The target was the bacterial hydrogenase maturation nickel metallochaperone HypA.

Target sequence: MVSEFERVRAMLAQALAEARSRGASRITELHLVLYDSSPETEANLRQTVRELSLNTLAEHAQVILHPAPSRFICWNCCGLRFESDDPEAVCPNCGHKGFLVPPDITFALEHVEAG

Starting nanobody, numbered sequentially along the chain: QVQLVESGGGSVQAGGSLRLSCVASGDISSIAVAGWFRQAPGKEREGVAALTKSTGETYYADSVKGRFTVSLDNAKNTVYLQMNSLKPEDTALYYCAALTTEEGDGGLYVEELYWGQGTQVTVSA

The two are predicted to dock like this:
């Protein structure tokens, strides 16, 4: 399992490579999909990005977090998978409540705004 | 990769009890949900019971509620199905199943559903 710190480092490397390929002088926004939206997770993520972006094109980037929909499995329908923003989500095929599938990771890079 | 091995199947008269076991091995830390399915001859596979590893939340098919209990022993990486008050209609091949979550390409989650080989339960009238 890759640590949260290492994941942020890899994400920033990807963002910087993309910005450089466009000839940009800086990254203005980092858009991240957030799979665990607790306030503690958000604060830790923002702090880690700030620390690792120092002296890079991303040093002053605004971090914009986008919550991802939750993923579920319906055991009644032999493992049917579905997504929903509703924590009480029910299976679209049978109406039984689904099981929430917790994510292994907290975030992923969605896109980069650069200038 | 996860491997699942069931045991505890057999023949019993109606009203009897059996306890099925499923031992998980491999990347067991990735298991999010574990439980049981069954398939009677000529019928589609159906969900029987399951539980969430992190919270212990359970699911039971209506046909088994109050008679079957699913449980987990984390120390042994084993999920159990206690089957009481068995009926002839419970006769089926019972499968252990586990849903895993793994990081895929680009950091996105990949969910895989792994199956055991099955253990036969036969309930005679």

All structures and effects below were computed rather than measured, and real binding may differ.

For p.Thr52Ile in CDR2, predicted binding was essentially unaffected. Threonine had only grazed the target's Phe99, whereas the greasier isoleucine rested against both Phe99 and Pro102. The extra contact brought no clear benefit, so the starting nanobody remained the best design so far.

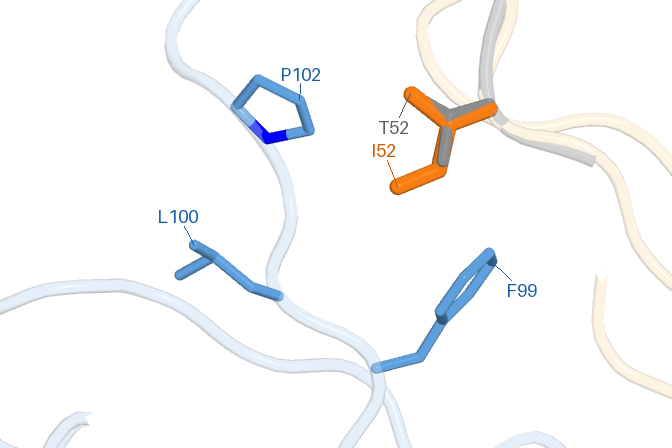
The p.Thr52Ile site near target Phe99, Leu100 and Pro102, with the old side chain gray, the new one orange and target residues blue. The close-ups each come from a single predicted structure, whose polar contacts are dashed; the text counts only contacts that most of the models share.

With p.Ala34Met in CDR1, the binder was expected to hold the target about as well as before. Methionine, like alanine, scarcely reached the target's Trp75, so its length added little and it was not kept.

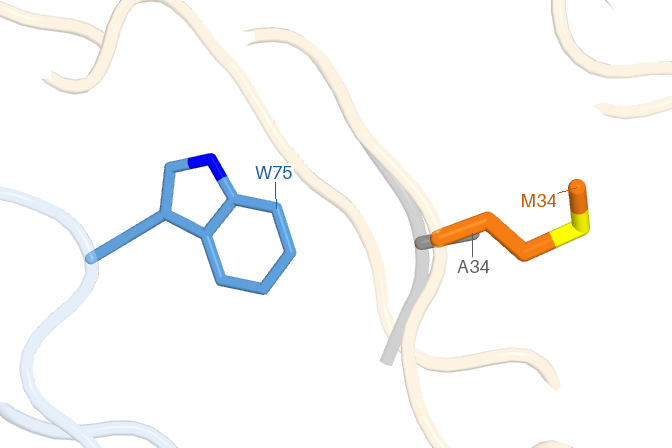
The p.Ala34Met site beside target Trp75.

In silico, a candidate combining p.Ala32Val (CDR1), p.Tyr59Trp (CDR2), p.Tyr109Phe and p.Leu113Val (both CDR3) had affinity on par with the start. The pose shifted. Binder Trp59 reached target His96 but lacked tyrosine's hydrogen bond to Asn76, while binder Phe109 left target Tyr35, Pro103 and Ile105 for Arg81. The new valines made little contact, and binder Glu103 lost its salt bridge to target Arg7. Gains and losses may have cancelled, and none of these mutations was retained.

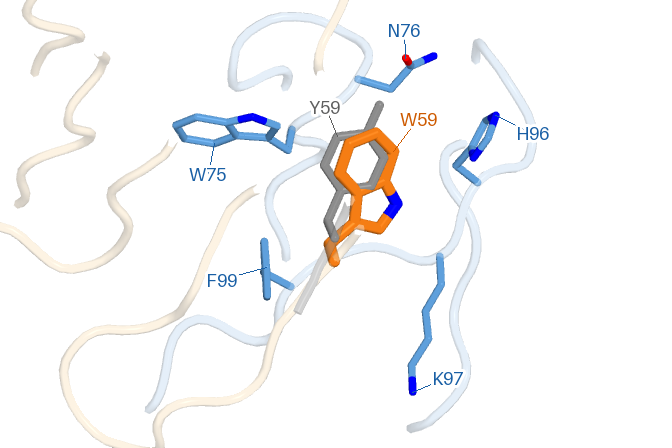
The p.Tyr59Trp site with target Trp75, Asn76, His96 and Phe99.

As for p.Leu99Tyr in CDR3, modelled binding hardly moved. Leucine had lain against target Ile73 and Val101, a good aliphatic match, while tyrosine held only Ile73. Binder Tyr59 also stopped leaning on target Asn76. Leucine stayed.

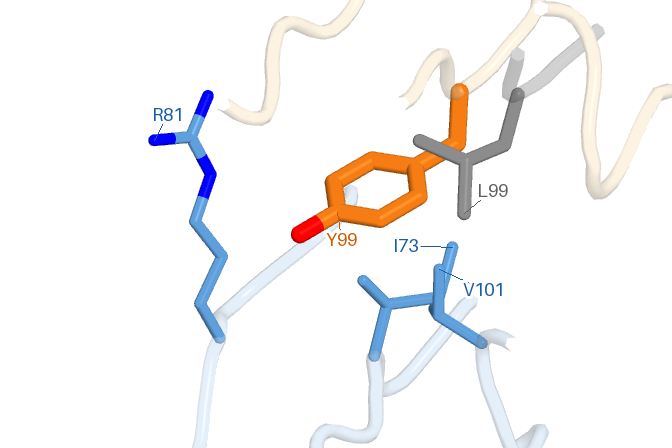
The p.Leu99Tyr site with target Ile73, Arg81 and Val101.

Carrying p.Ala97Tyr at the base of CDR3, the binder was predicted to bind worse. Alanine had sat against the target's Trp75, and the mutant could not be placed reliably. A phenol ring probably needed more room than that spot offered.

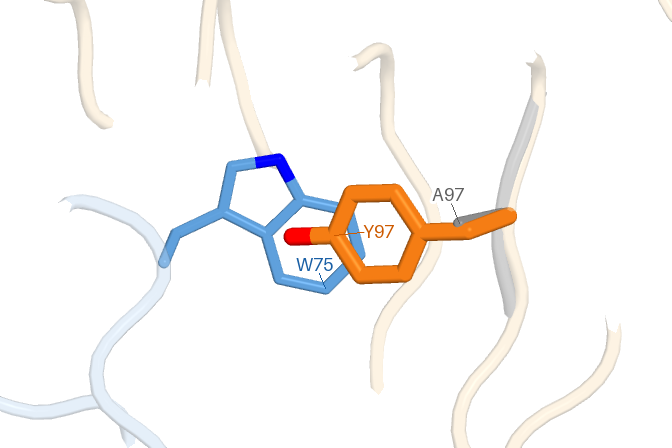
The p.Ala97Tyr variant overlaid on the earlier pose, beside target Trp75.

The computed affinity of p.Gly35Leu, in CDR1, declined relative to the best design so far. Glycine had lain just within reach of target Trp75, and leucine left no dependable pose. The absence of a side chain may have been what made space for the indole.

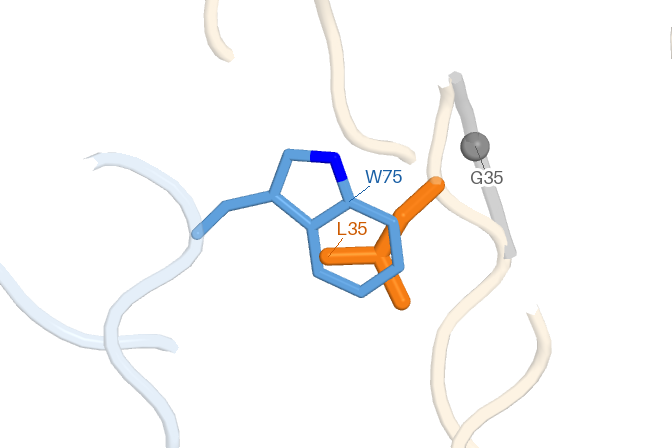
The p.Gly35Leu variant overlaid on the earlier pose, beside target Trp75.

For p.Thr101Ile in CDR3, predicted binding held steady. Threonine had brushed target Val101, Pro102 and Asp104. Isoleucine settled against Val101 and Asp104, and binder Tyr109 gained a hydrogen bond to target Arg71. A hydrocarbon suits valine better than aspartate, perhaps explaining the draw, and the mutation was set aside.

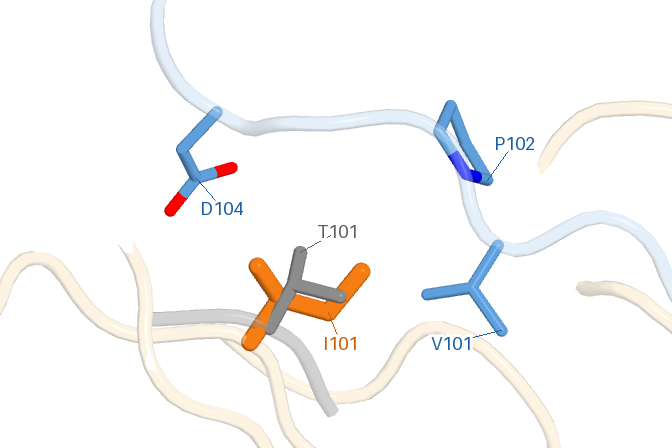
The p.Thr101Ile site with target Val101, Pro102 and Asp104.

With p.Tyr109Trp in CDR3, the binder was expected to bind better. Tryptophan preserved tyrosine's contacts with target Tyr35, Pro103 and Ile105, extended to Val101 and Arg71, and formed a backbone hydrogen bond with Arg71. The broader ring apparently covered this largely hydrophobic patch more fully, although binder Glu111 no longer nestled against that arginine. This became the best design so far.

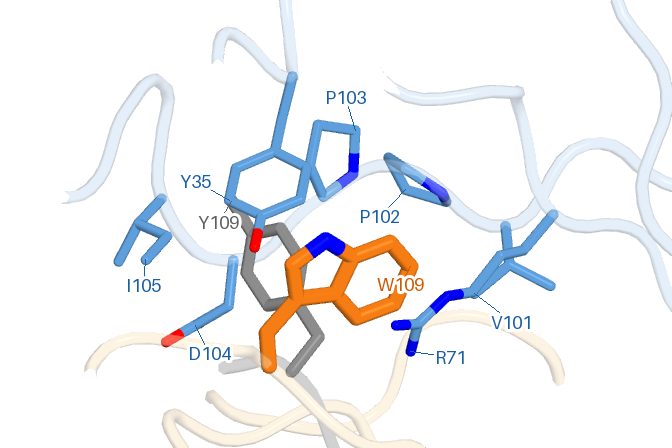
The p.Tyr109Trp site among target Tyr35, Arg71, Val101, Pro103 and Ile105.

In silico, the affinity of p.Gly35Ala in CDR1 fell far below that of the Trp109 design. Replacing the glycine beside target Trp75 again gave no trustworthy pose. Together with the leucine result, this suggested that even a methyl group was too much, or that the backbone needed glycine's freedom.

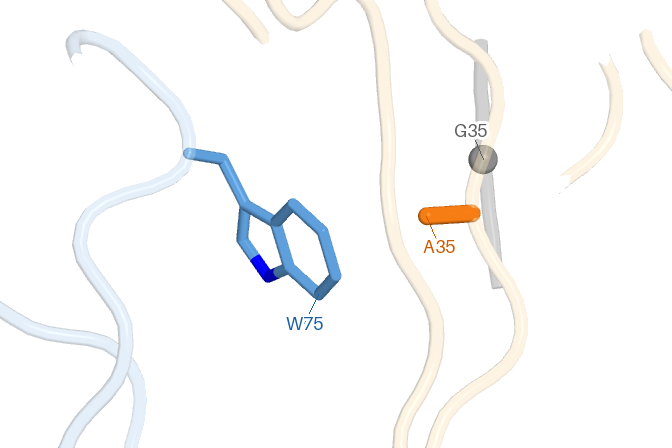
The p.Gly35Ala site beside target Trp75.

When it came to p.Ala50Tyr in CDR2, modelled binding suffered badly. Alanine had fitted against target Trp75 and Phe99, and with tyrosine no convincing complex emerged. Those target rings likely needed a small neighbor to approach closely.

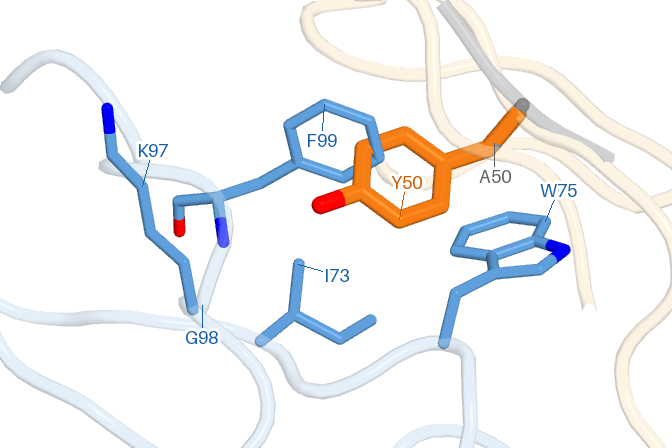
The p.Ala50Tyr variant overlaid on the earlier pose, near target Ile73, Trp75 and Phe99.

With p.Glu57Phe in CDR2 plus p.Gly107Phe, p.Leu108Asp and p.Leu113Trp in CDR3, the binder was predicted to bind much worse. Binder Glu57 had paired with target Lys97, Leu113 had rested on target Trp75, and the other two had skimmed target Tyr35. The candidate had no reliable pose. Lost charge pairing or added bulk could have contributed, but no single mutation could be blamed.

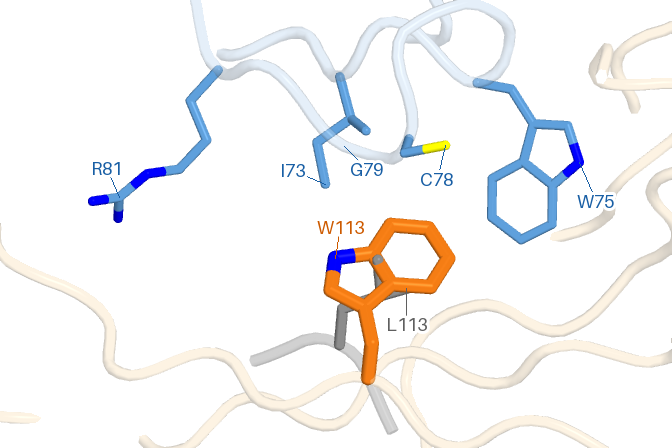
The p.Leu113Trp site with target Ile73, Trp75, Cys78 and Arg81.

The computed affinity of p.Leu108Gly, in CDR3, improved over the best design so far. Leucine had only brushed target Tyr35, and glycine lay loosely near Tyr35, Ile105 and Ala108. Next door, binder Trp109 gained contact with target Asp104, so a smaller, more flexible residue may have helped the loop settle. The glycine was carried forward with Trp109.

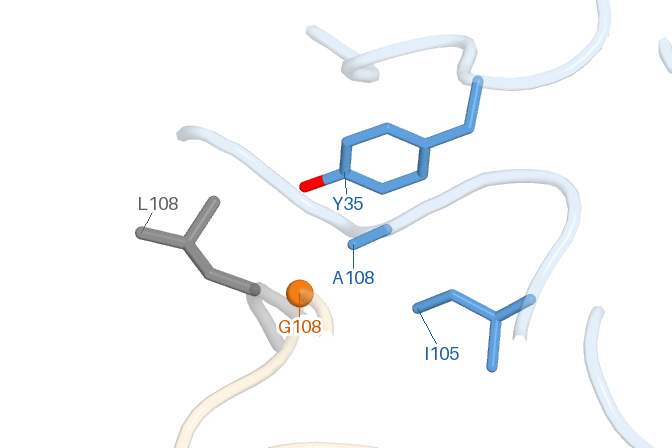
The p.Leu108Gly site near target Tyr35, Ile105 and Ala108.

For p.Leu51Ile in CDR2, predicted binding was unchanged. Both isomers sat at the fringe of the target's Phe99, where different branching evidently mattered little. Leucine was left in place.

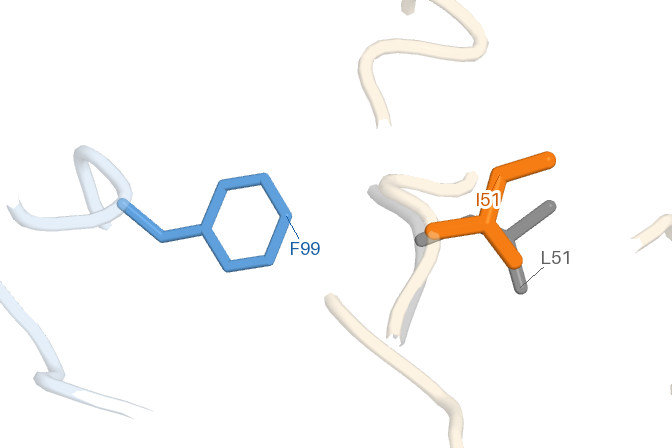
The p.Leu51Ile site near target Phe99.

With p.Glu111Gln in CDR3, the binder was expected to bind less well. By this stage the glutamate formed a salt bridge with target Arg81, and neutral glutamine offered a backbone hydrogen bond instead. Contacts shifted elsewhere too, including loss of binder Glu103's backbone hydrogen bond to target Asp104. The missing charge was a plausible cause, and glutamate stayed.

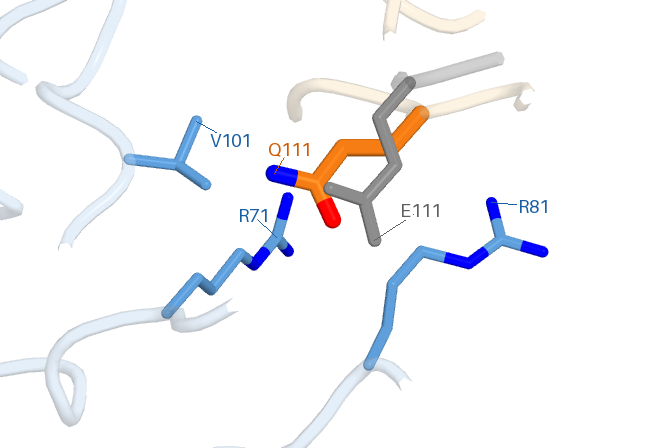
The p.Glu111Gln site with target Arg71, Arg81 and Val101.

In silico, a candidate with p.Ile28Thr, p.Val33Ile and p.Ala34Leu in CDR1 and p.Glu102Tyr in CDR3 gained affinity over the best design so far. Binder Ile33 lay against target Trp75 and Phe99 just as valine had, while the other mutated positions made little or no contact. In the framework, Phe37 reached target Gly79 and Gly47 formed a backbone-to-backbone hydrogen bond with target Asn76, though binder Ala50 and Tyr59 let go of target Phe99. The interface may have reseated slightly, but no one mutation could take credit. All four were kept.

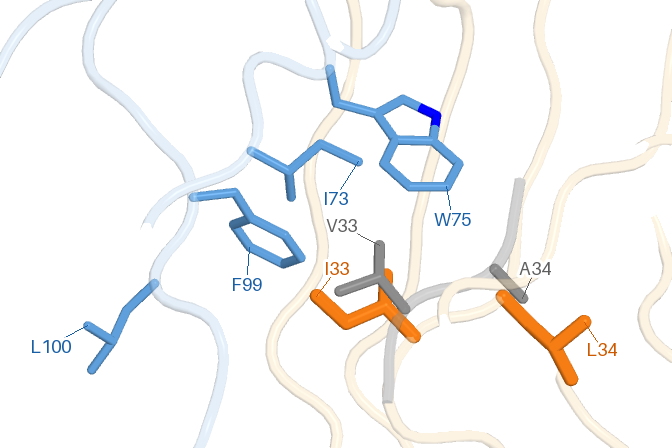
The p.Val33Ile and p.Ala34Leu sites near target Ile73, Trp75 and Phe99.

As for p.Ile33Val (CDR1), p.Ala50Thr and p.Tyr59Phe (CDR2) and p.Leu113Phe (CDR3) together, modelled binding dropped sharply. The first three positions had bordered target Trp75, and binder Leu113 had touched target Ile73. No credible pose remained. Phenylalanine lacks the hydroxyl that probably made binder Tyr59's hydrogen bond to target Asn76, and threonine may have crowded position 50, but these effects were not separable.

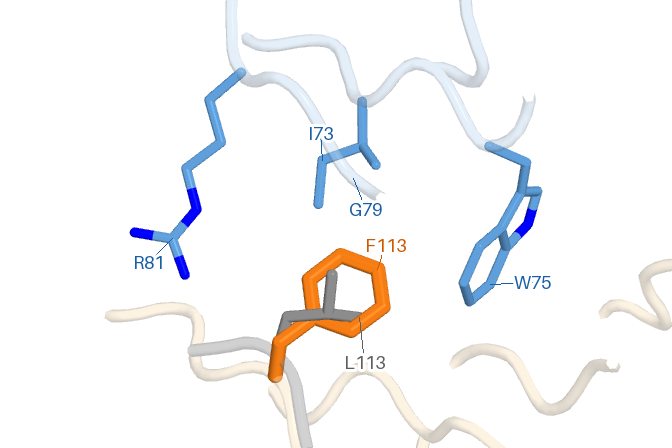
The p.Leu113Phe site with target Ile73, Trp75, Gly79 and Arg81.

With p.Leu99Phe in CDR3, the binder was predicted to bind far more weakly. The ring retained leucine's contacts with target Ile73 and Val101 and added Arg81. However, the hydrogen bonds from binder Gly47 to target Asn76 and binder Thr101 to target Asp104 disappeared. Tyrosine had been tolerated here in an earlier background, so any penalty for a ring seemed to depend on its surroundings.

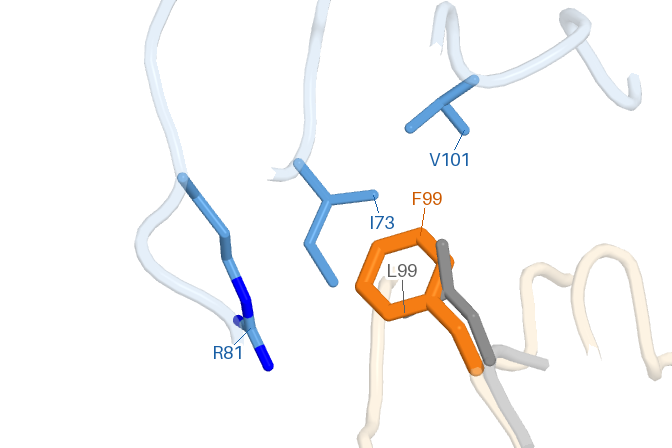
The p.Leu99Phe site with target Ile73, Arg81 and Val101.

The computed affinity of a candidate with p.Ile33Ser in CDR1 and p.Glu103Ala, p.Glu111Arg and p.Glu112Trp in CDR3 fell steeply. Binder Ile33 had covered target Trp75 and Phe99, Glu103 had paired with target Arg7, and Glu111 and Glu112 had lain near target Arg81. The mutant could not be positioned with confidence. Stripping hydrophobic contact and removing or reversing negative charge near arginines were both plausible causes.

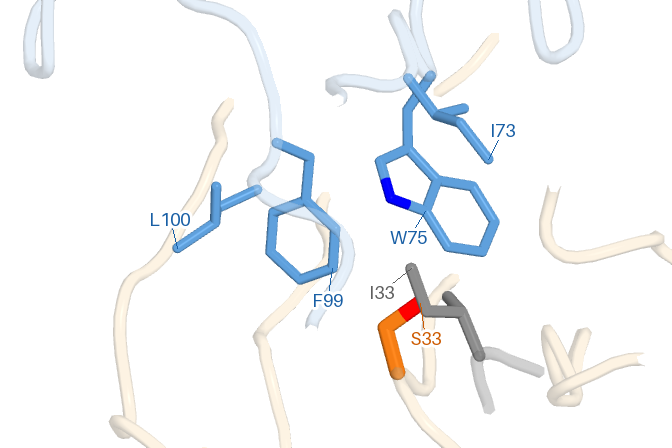
The p.Ile33Ser site near target Ile73, Trp75 and Phe99.

The best design overall carried p.Ile28Thr, p.Val33Ile, p.Ala34Leu, p.Glu102Tyr, p.Leu108Gly and p.Tyr109Trp. It was predicted to bind far better than the start, with moderate confidence in the modelled interface.

Final sequence: QVQLVESGGGSVQAGGSLRLSCVASGDTSSIAILGWFRQAPGKEREGVAALTKSTGETYYADSVKGRFTVSLDNAKNTVYLQMNSLKPEDTALYYCAALTTYEGDGGGWVEELYWGQGTQVTVSA

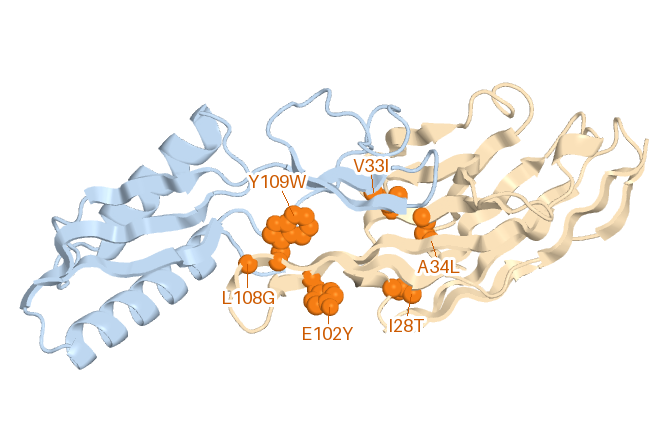
The final complex, with the target pale blue, the binder pale orange and side chains differing from the start as orange spheres.

The predictions favored a close fit around the target's Trp75, with binder Gly35, Ala50 and Ala97 kept small, Ile33 and Phe37 supplying hydrophobic contact, and backbone hydrogen bonds from Trp36 and Ala49. Binder Gly47 and Tyr59 provided hydrogen bonds to the neighboring target Asn76. In CDR3, they favored tryptophan at 109 across the target patch of Tyr35, Val101, Pro103 and Ile105, glycine at 108, and leucine at 99 against target Ile73 and Val101. The binder's glutamates at 103 and 111 suited target Arg7 and Arg81. The changes to avoid, by these predictions, were any side chain at binder position 35, bulky rings at 50 or 97, phenylalanine at 99 in the final background, and loss of the negative charge at 111.